Mutating a minibinder against a UspA family protein

The target was a nucleotide-binding universal stress protein of the UspA family, from Micromonosporaceae.

Target sequence: MTVVAAWTRGPEGWAALLRAAQEATLRGAGLAVLGEVPVEVLARLVAEAGGVPVTTETVSEGDGRDLASRVIDASYEDEVDLVVVGMRRRSPLGKMLAGDLAQRILLDAHCSVLAVKPPAGATPS

Starting binder: MKRKYLLHIELPTDENGESTMRIEYYEIDDGGKLHPANMRDMPPEVREIFKKIIRALLALEEE

Structure prediction before any mutation:
């Protein structure tokens, strides 16, 4: 069983990775991170993931590939039972901005989706 | 043979202000028990209804 997380820069991206690791722990699953994850973010995630197996796959925007499409493709795989994605907080008063990535995944993924909005003022990793 | 489906939406906010939107799909058997389902295994008409609900939810969150 695998939890898939989509990485984006910013506090929402880190919140998604951390929550995905927590979900993988609860499910007894591995964690696959899609995107261009900085080495320092990956190292922090592995340190905080509590022994969850972590893999990564780089999805480069430079060759016409699209992170949302790759995540949606992953949601078709039988071993993938959850996709986790970050949502950007629009204002301190709580309006949620889904963003293009989160909206596409929520609408088109074929497995369960967990979208995570970090607390107001959360420190980016 | 008509199957029953459930779209489960959770929008919890924890004490630290972290919010989530959790979307889960279930099939309901004749005894009323819930079984995990995947959108790809649903009839197309059910999938489209669930997508409309999710799209409407997203539109409200952007207000």

All structures and binding outcomes here are computed predictions, and none was checked by experiment.

1. The first mutation was E24S, in the binder's second strand, where the glutamate only grazed target S112. It seemed to leave predicted affinity intact, and the starting design remained the reference. The serine hydrogen-bonded to S112, but binder G17, E18 and E62 lost contacts with target loop residues R89, P119 and R90, respectively, which may have offset the gain.

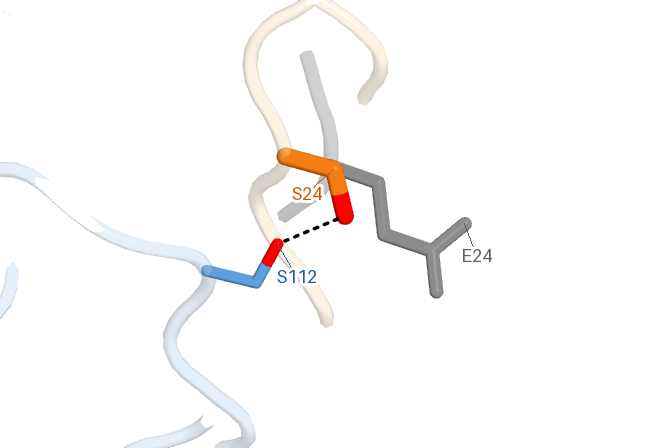
E24S beside target S112, with the old side chain in gray, the new one in orange and target residues in blue. In every panel, a dashed line is a polar contact in that particular model; the discussion ignores those that don't recur across predictions.

2. K51N and E61R both sat in the binder's helix, where K51 formed a salt bridge with target D108 and E61 brushed target M96. The modeled complex suggested that the pair did not change binding, so the reference stood. N51 leaned on target L107, and R61 made a backbone hydrogen bond to target K117. Other contacts came and went, but the salt bridge did not look essential.

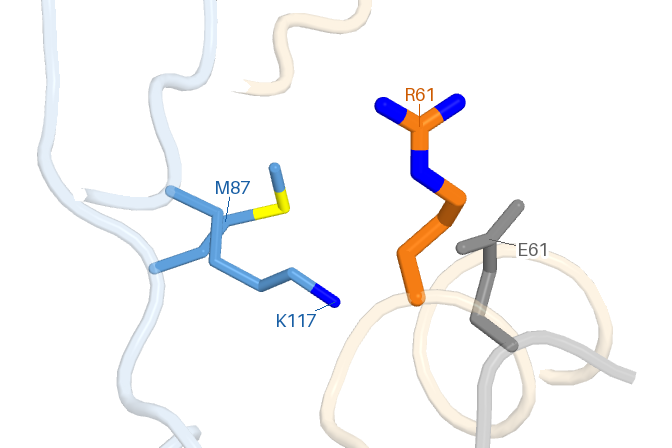
E61R with target M87 and K117, the old binder overlaid on the new pose.

3. K51A was paired with E62Q, replacing the lysine that bridged to target D108 and a helix glutamate with a backbone hydrogen bond to target R90. With these, the binder ended up binding better in the prediction, and this became the reference. A51 made only faint contact with target L107, while Q62 rested against R90. Binder M21 now reached target M87, E24 hydrogen-bonded to target S112, and Y25 to the backbone of target L106. The gain may have come from this resettling, and neither mutation can be credited alone.

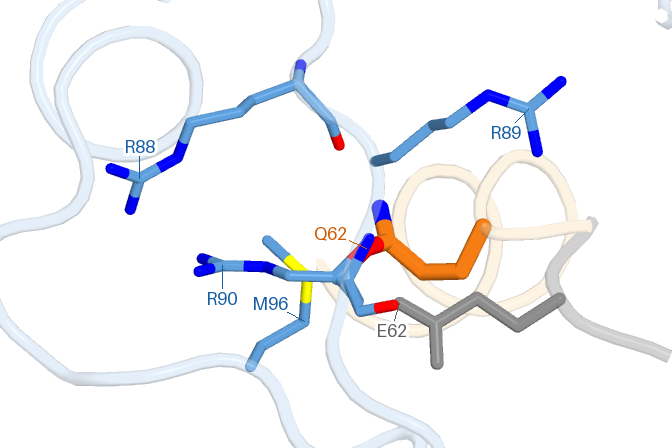
E62Q near target R88, R89, R90 and M96, the old binder overlaid on the new pose.

4. E24R came with the reversion Q62E. In the reference, E24 lay against target S112 and hydrogen-bonded to it, and Q62 leaned on target R90. The pair seemed to leave predicted affinity where it was and was not kept. R24 stretched over target C111 and S112, while E62 had no stable partner. Unless the effects canceled, neither the charge at 24 nor the amide at 62 mattered much.

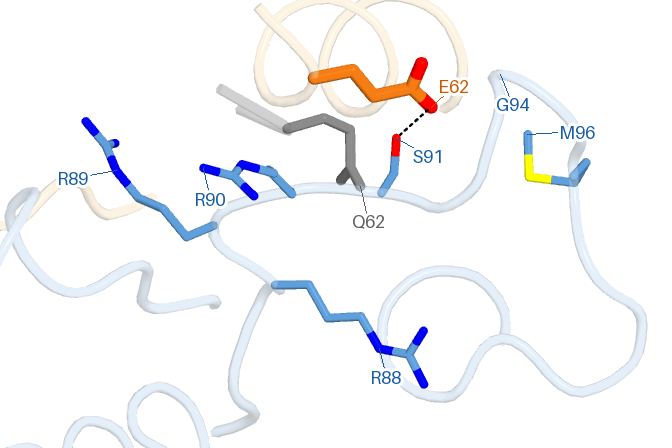
Q62E by target R88, R89, R90, S91, G94 and M96.

5. E24Y alone replaced the strand glutamate bonded to target S112. The model suggested that it greatly loosened binding relative to the reference, and it was dropped. No reliable pose emerged, so contacts cannot explain the loss. Since serine and arginine had been accepted, a plausible guess is that a broad, rigid ring did not fit beside S112.

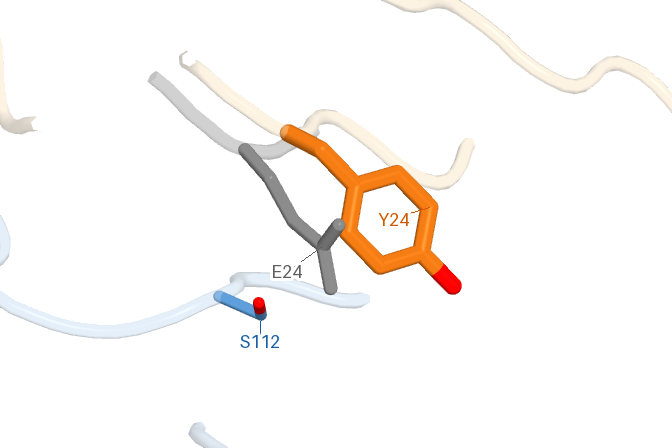
E24Y next to target S112.

6. E24M changed the same partner of target S112, and R40K changed a loop arginine that skimmed target I72, Y76 and D108. The binder was predicted to bind about as well as before, leaving the reference in place. M24 lay along target C111 and S112, and K40 hardly reached Y76. A flexible side chain at 24 apparently served even without the hydrogen bond.

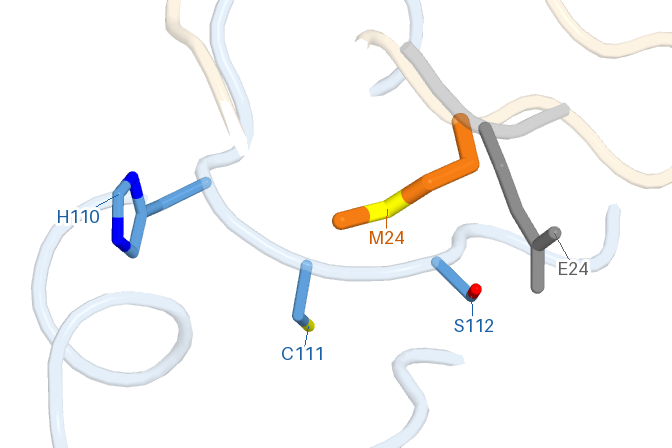
E24M with target H110, C111 and S112.

7. G17S altered a loop glycine in marginal contact with target P119. Alongside it, R22H replaced a strand arginine that rested on target L114 and formed a salt bridge with target E23, close to the positive target residues R19 and R27. Together they seemed to diminish predicted affinity sharply and were discarded. The complex could not be modeled with confidence. The loop may have needed glycine's flexibility, or histidine may have suited L114 poorly, but this variant could not separate the two.

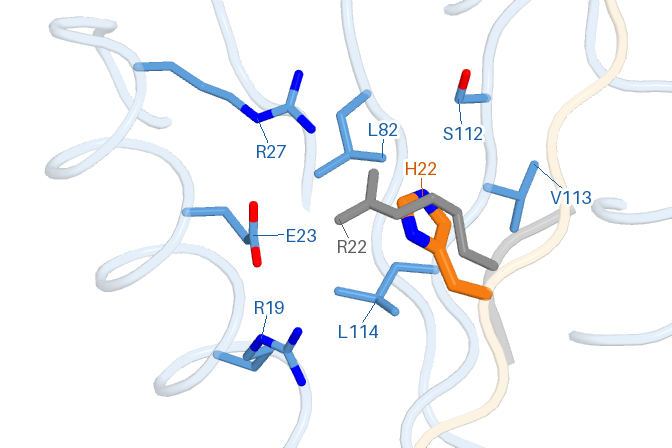
R22H among target R19, E23, R27, L82, S112, V113 and L114.

8. M21Q changed a strand methionine whose side chain touched target M87 and whose backbone paired with target A115. The modeling pointed to much looser binding than the reference, so methionine stayed. There was no trustworthy pose to inspect. Glutamine is close to methionine in size, which suggests that the trouble was a polar amide in greasy surroundings.

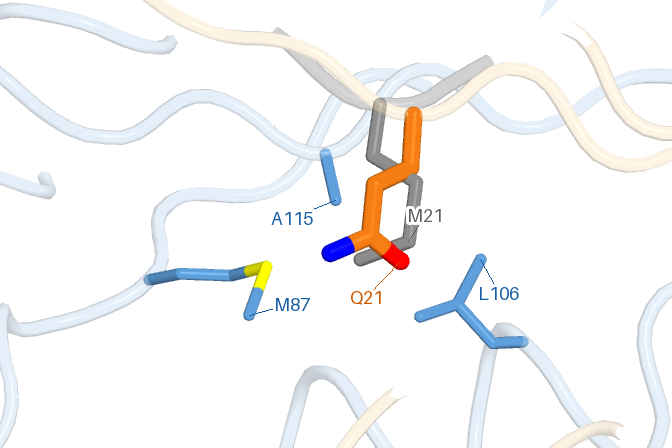
M21Q near target M87, L106 and A115.

9. R22L replaced the arginine that lay on target L114, bridged to target E23 and sat near target R19 and R27. With this one the binder ended up with better predicted binding, and it became the reference. Leucine kept the L114 contact and gave up both the salt bridge and the nearness of like charges. The likely lesson is that hydrophobic contact was the useful part, and that repulsion had cost more than the salt bridge returned.

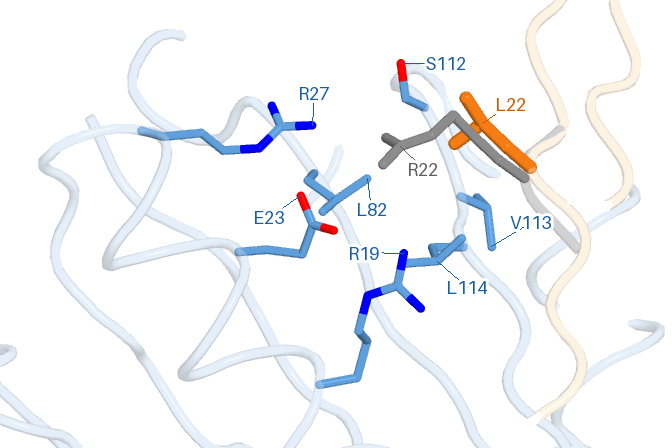
R22L among target R19, E23, R27, L82, S112, V113 and L114.

10. M21L was next, at a methionine that now both nestled against target A115 and paired with its backbone. The mutation seemed to diminish predicted affinity and was not carried forward. Leucine preserved the backbone pairing but lost the side-chain contact. Being hydrophobic was apparently not enough, and methionine's longer, unbranched shape probably fitted better.

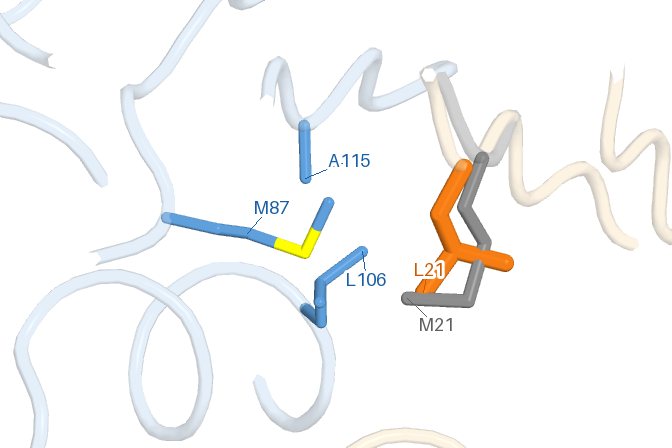
M21L near target M87, L106 and A115.

11. M21Q, at the methionine against target A115, was combined with N38H, at a loop asparagine hydrogen-bonded to target Y76 and H110. The modeled result was far looser binding than the reference, and neither was kept. No dependable pose was found. M21Q alone had done the same to an earlier reference, so it could account for the result, and little can be said about histidine at 38.

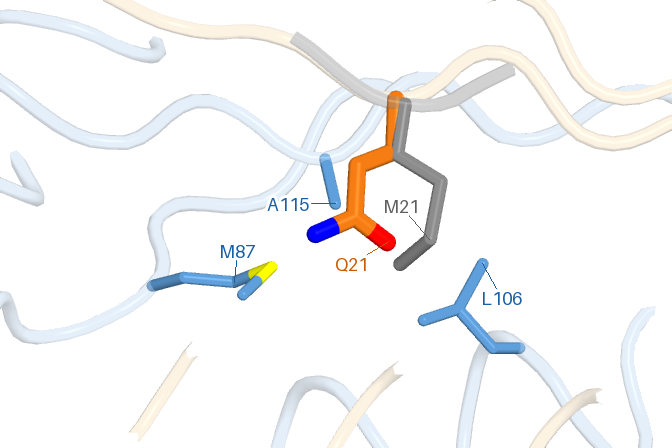
M21Q with target M87, L106 and A115.

12. N38A by itself replaced the asparagine bonded to target Y76 and H110. Here the binder ended up binding better in the model, giving a new reference. Alanine made neither hydrogen bond and simply sat against H110. Exposed hydrogen bonds often earn little because water competes for them, and a methyl group may have let the loop settle more comfortably.

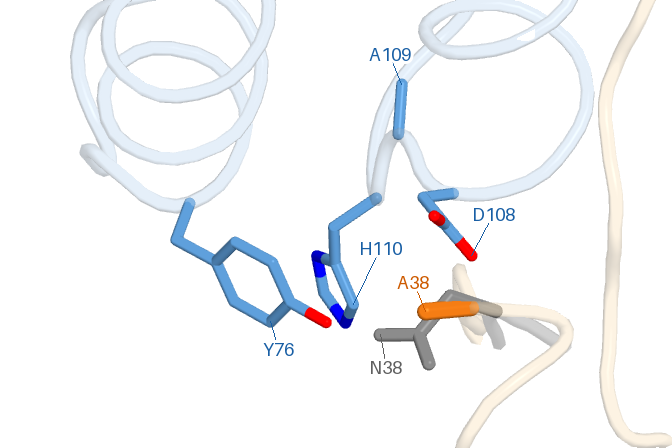
N38A near target Y76, D108, A109 and H110.

13. E61V changed a helix glutamate that by now leaned on target M87 and held target K117 through both a salt bridge and a backbone hydrogen bond. It seemed to leave predicted affinity intact, and the reference was unchanged. Valine retained the M87 contact and the backbone bond, while binder M21 picked up target L106. The salt bridge therefore appeared dispensable.

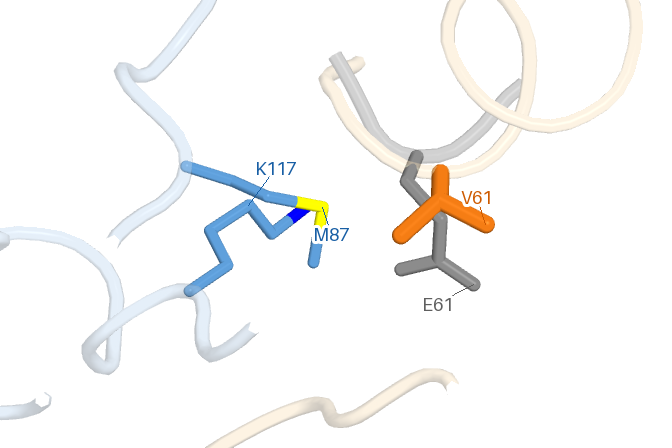
E61V beside target M87 and K117.

14. I23V and M39L were both conservative. Strand residue I23 pressed on target L106 and paired with the backbone of target V113, and loop residue M39 touched target L107. The modeled complex suggested tighter binding than the reference, and both were carried forward. The new residues kept those contacts, and binder R55 came to rest on L107 as well. A closer fit around these target leucines is plausible, though the contacts do not show which mutation helped.

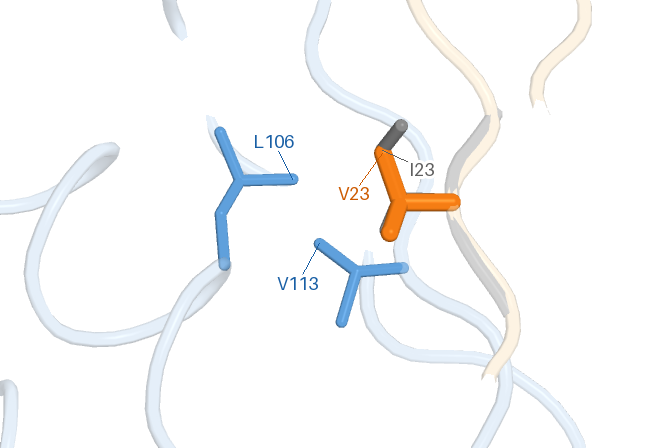
I23V with target L106 and V113.

15. D41E lengthened a loop aspartate that only skirted target Y76, and E61R replaced the glutamate that touched target M87 and bridged to target K117. The binder came out with about the same predicted binding, so the reference held. E41 remained peripheral, near target Y76 and H110. R61 kept the M87 contact and the backbone bond to K117, which again suggested that charge mattered little here.

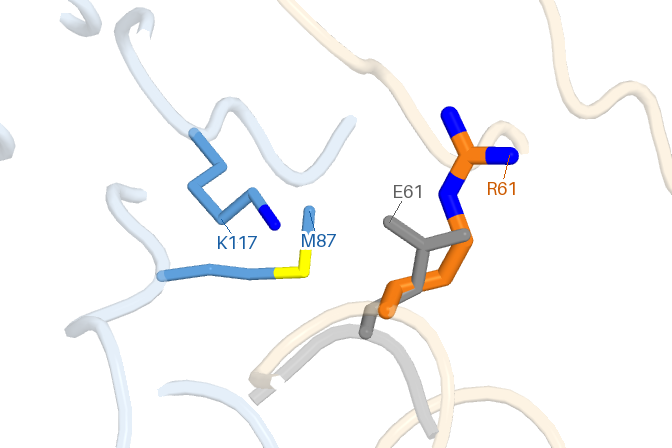
E61R beside target M87 and K117.

16. Y25M replaced a strand tyrosine hydrogen-bonded to the backbone of target L106, and R40Y replaced the loop arginine loosely near target I72, Y76 and D108. The pair seemed to enhance predicted affinity and became the reference. M25 only brushed target L106 and A109, whereas Y40 lay against D108 and hydrogen-bonded to it. Binder Q62 also settled on target R90, and E61 lost its salt bridge. Y40's firmer contact is a tempting explanation, but neither mutation was tested alone.

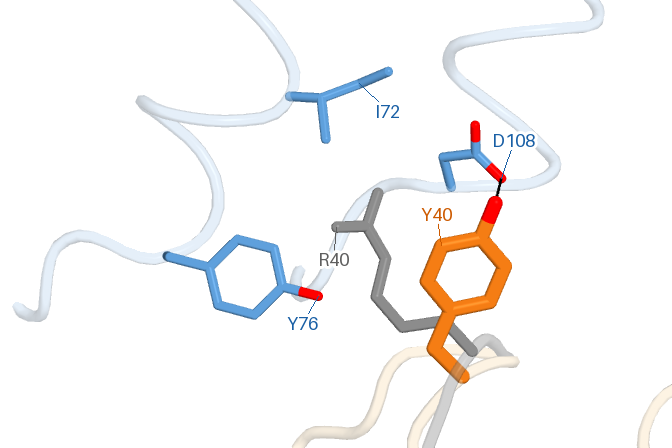
R40Y near target I72, Y76 and D108.

17. V23N changed the strand valine that touched target L106 and paired with target V113. With it came E63W, at the binder's last residue, which had a backbone hydrogen bond to target R89. The model suggested looser binding than the reference, and both were dropped. N23 kept its contacts and added a hydrogen bond to the L106 backbone. W63 spread over target M87, R88 and K117, while binder Q62 lost its hold on target R88 and R90. Either the disturbed helix end or a polar group against L106 could have been responsible.

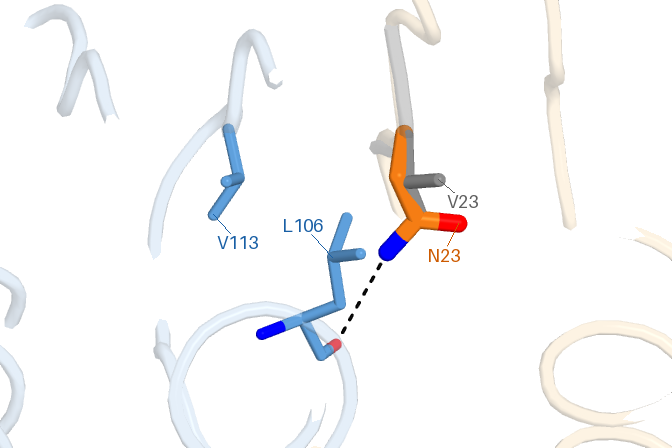
V23N with target L106 and V113.

18. S19A and M21L both lay in the binder's second strand. S19 rested on target K117 and paired with its backbone, and M21 paired with target A115. With these, the binder ended up binding worse in the prediction, and the reference stayed. Both backbone pairings survived, A19 still touched K117, and L21 reached target M87, so the contacts do not explain the drop. M21L had already hurt on its own, making it the likelier cause.

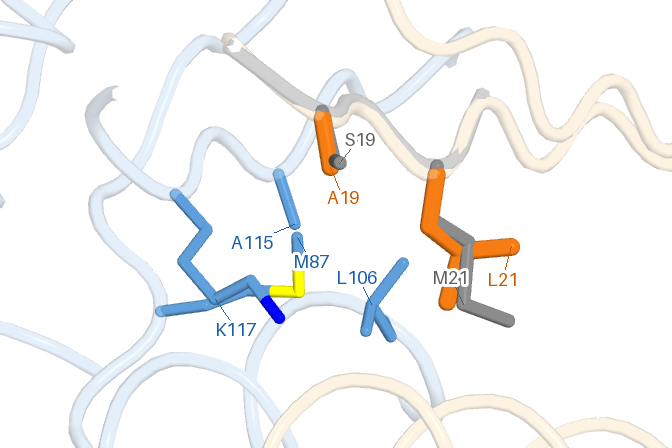
S19A and M21L with target M87, L106, A115 and K117.

The best design overall was variant 16, carrying R22L, I23V, Y25M, N38A, M39L, R40Y, K51A and E62Q. It was predicted to bind far better than the starting design, with a confidently modeled interface.

Final binder: MKRKYLLHIELPTDENGESTMLVEMYEIDDGGKLHPAALYDMPPEVREIFAKIIRALLALEQE

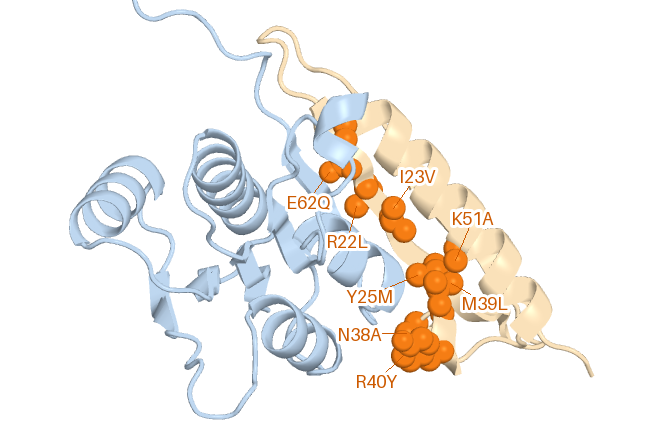
The final complex, with the target in pale blue, the binder in pale orange and side chains that differ from the start as orange spheres.

For this target, the predictions favored a binder strand with positions 19, 21 and 23 paired to the backbone of target K117, A115 and V113. Along it they favored methionine at 21, leucine at 22 against target L114, and a compact aliphatic residue at 23 against target L106. Binder T20 covered target L114 and V116, and E18 bridged to target R19, though neither was mutated. Position 24 accepted small or flexible side chains.

Beside the strand, the best model covered target L107 with binder L39, I54 and R55, and target M87, Q103 and L106 with binder L58. Alanine was favored at 38 against target H110, and tyrosine at 40 engaged target D108 as part of a successful pair. At the helix end, binder Q62 and E63 held the target's R88 to R90 loop, largely through backbone hydrogen bonds, while position 61 tolerated acidic, basic or nonpolar residues.

The predictions argued against glutamine or leucine at 21, tyrosine at 24, and a positive charge at 22 near target R19 and R27. G17S with R22H and V23N with E63W were unfavorable as pairs. Overall, backbone pairing and well-fitted nonpolar contacts appeared to count for more than the salt bridges at binder positions 22, 51 and 61.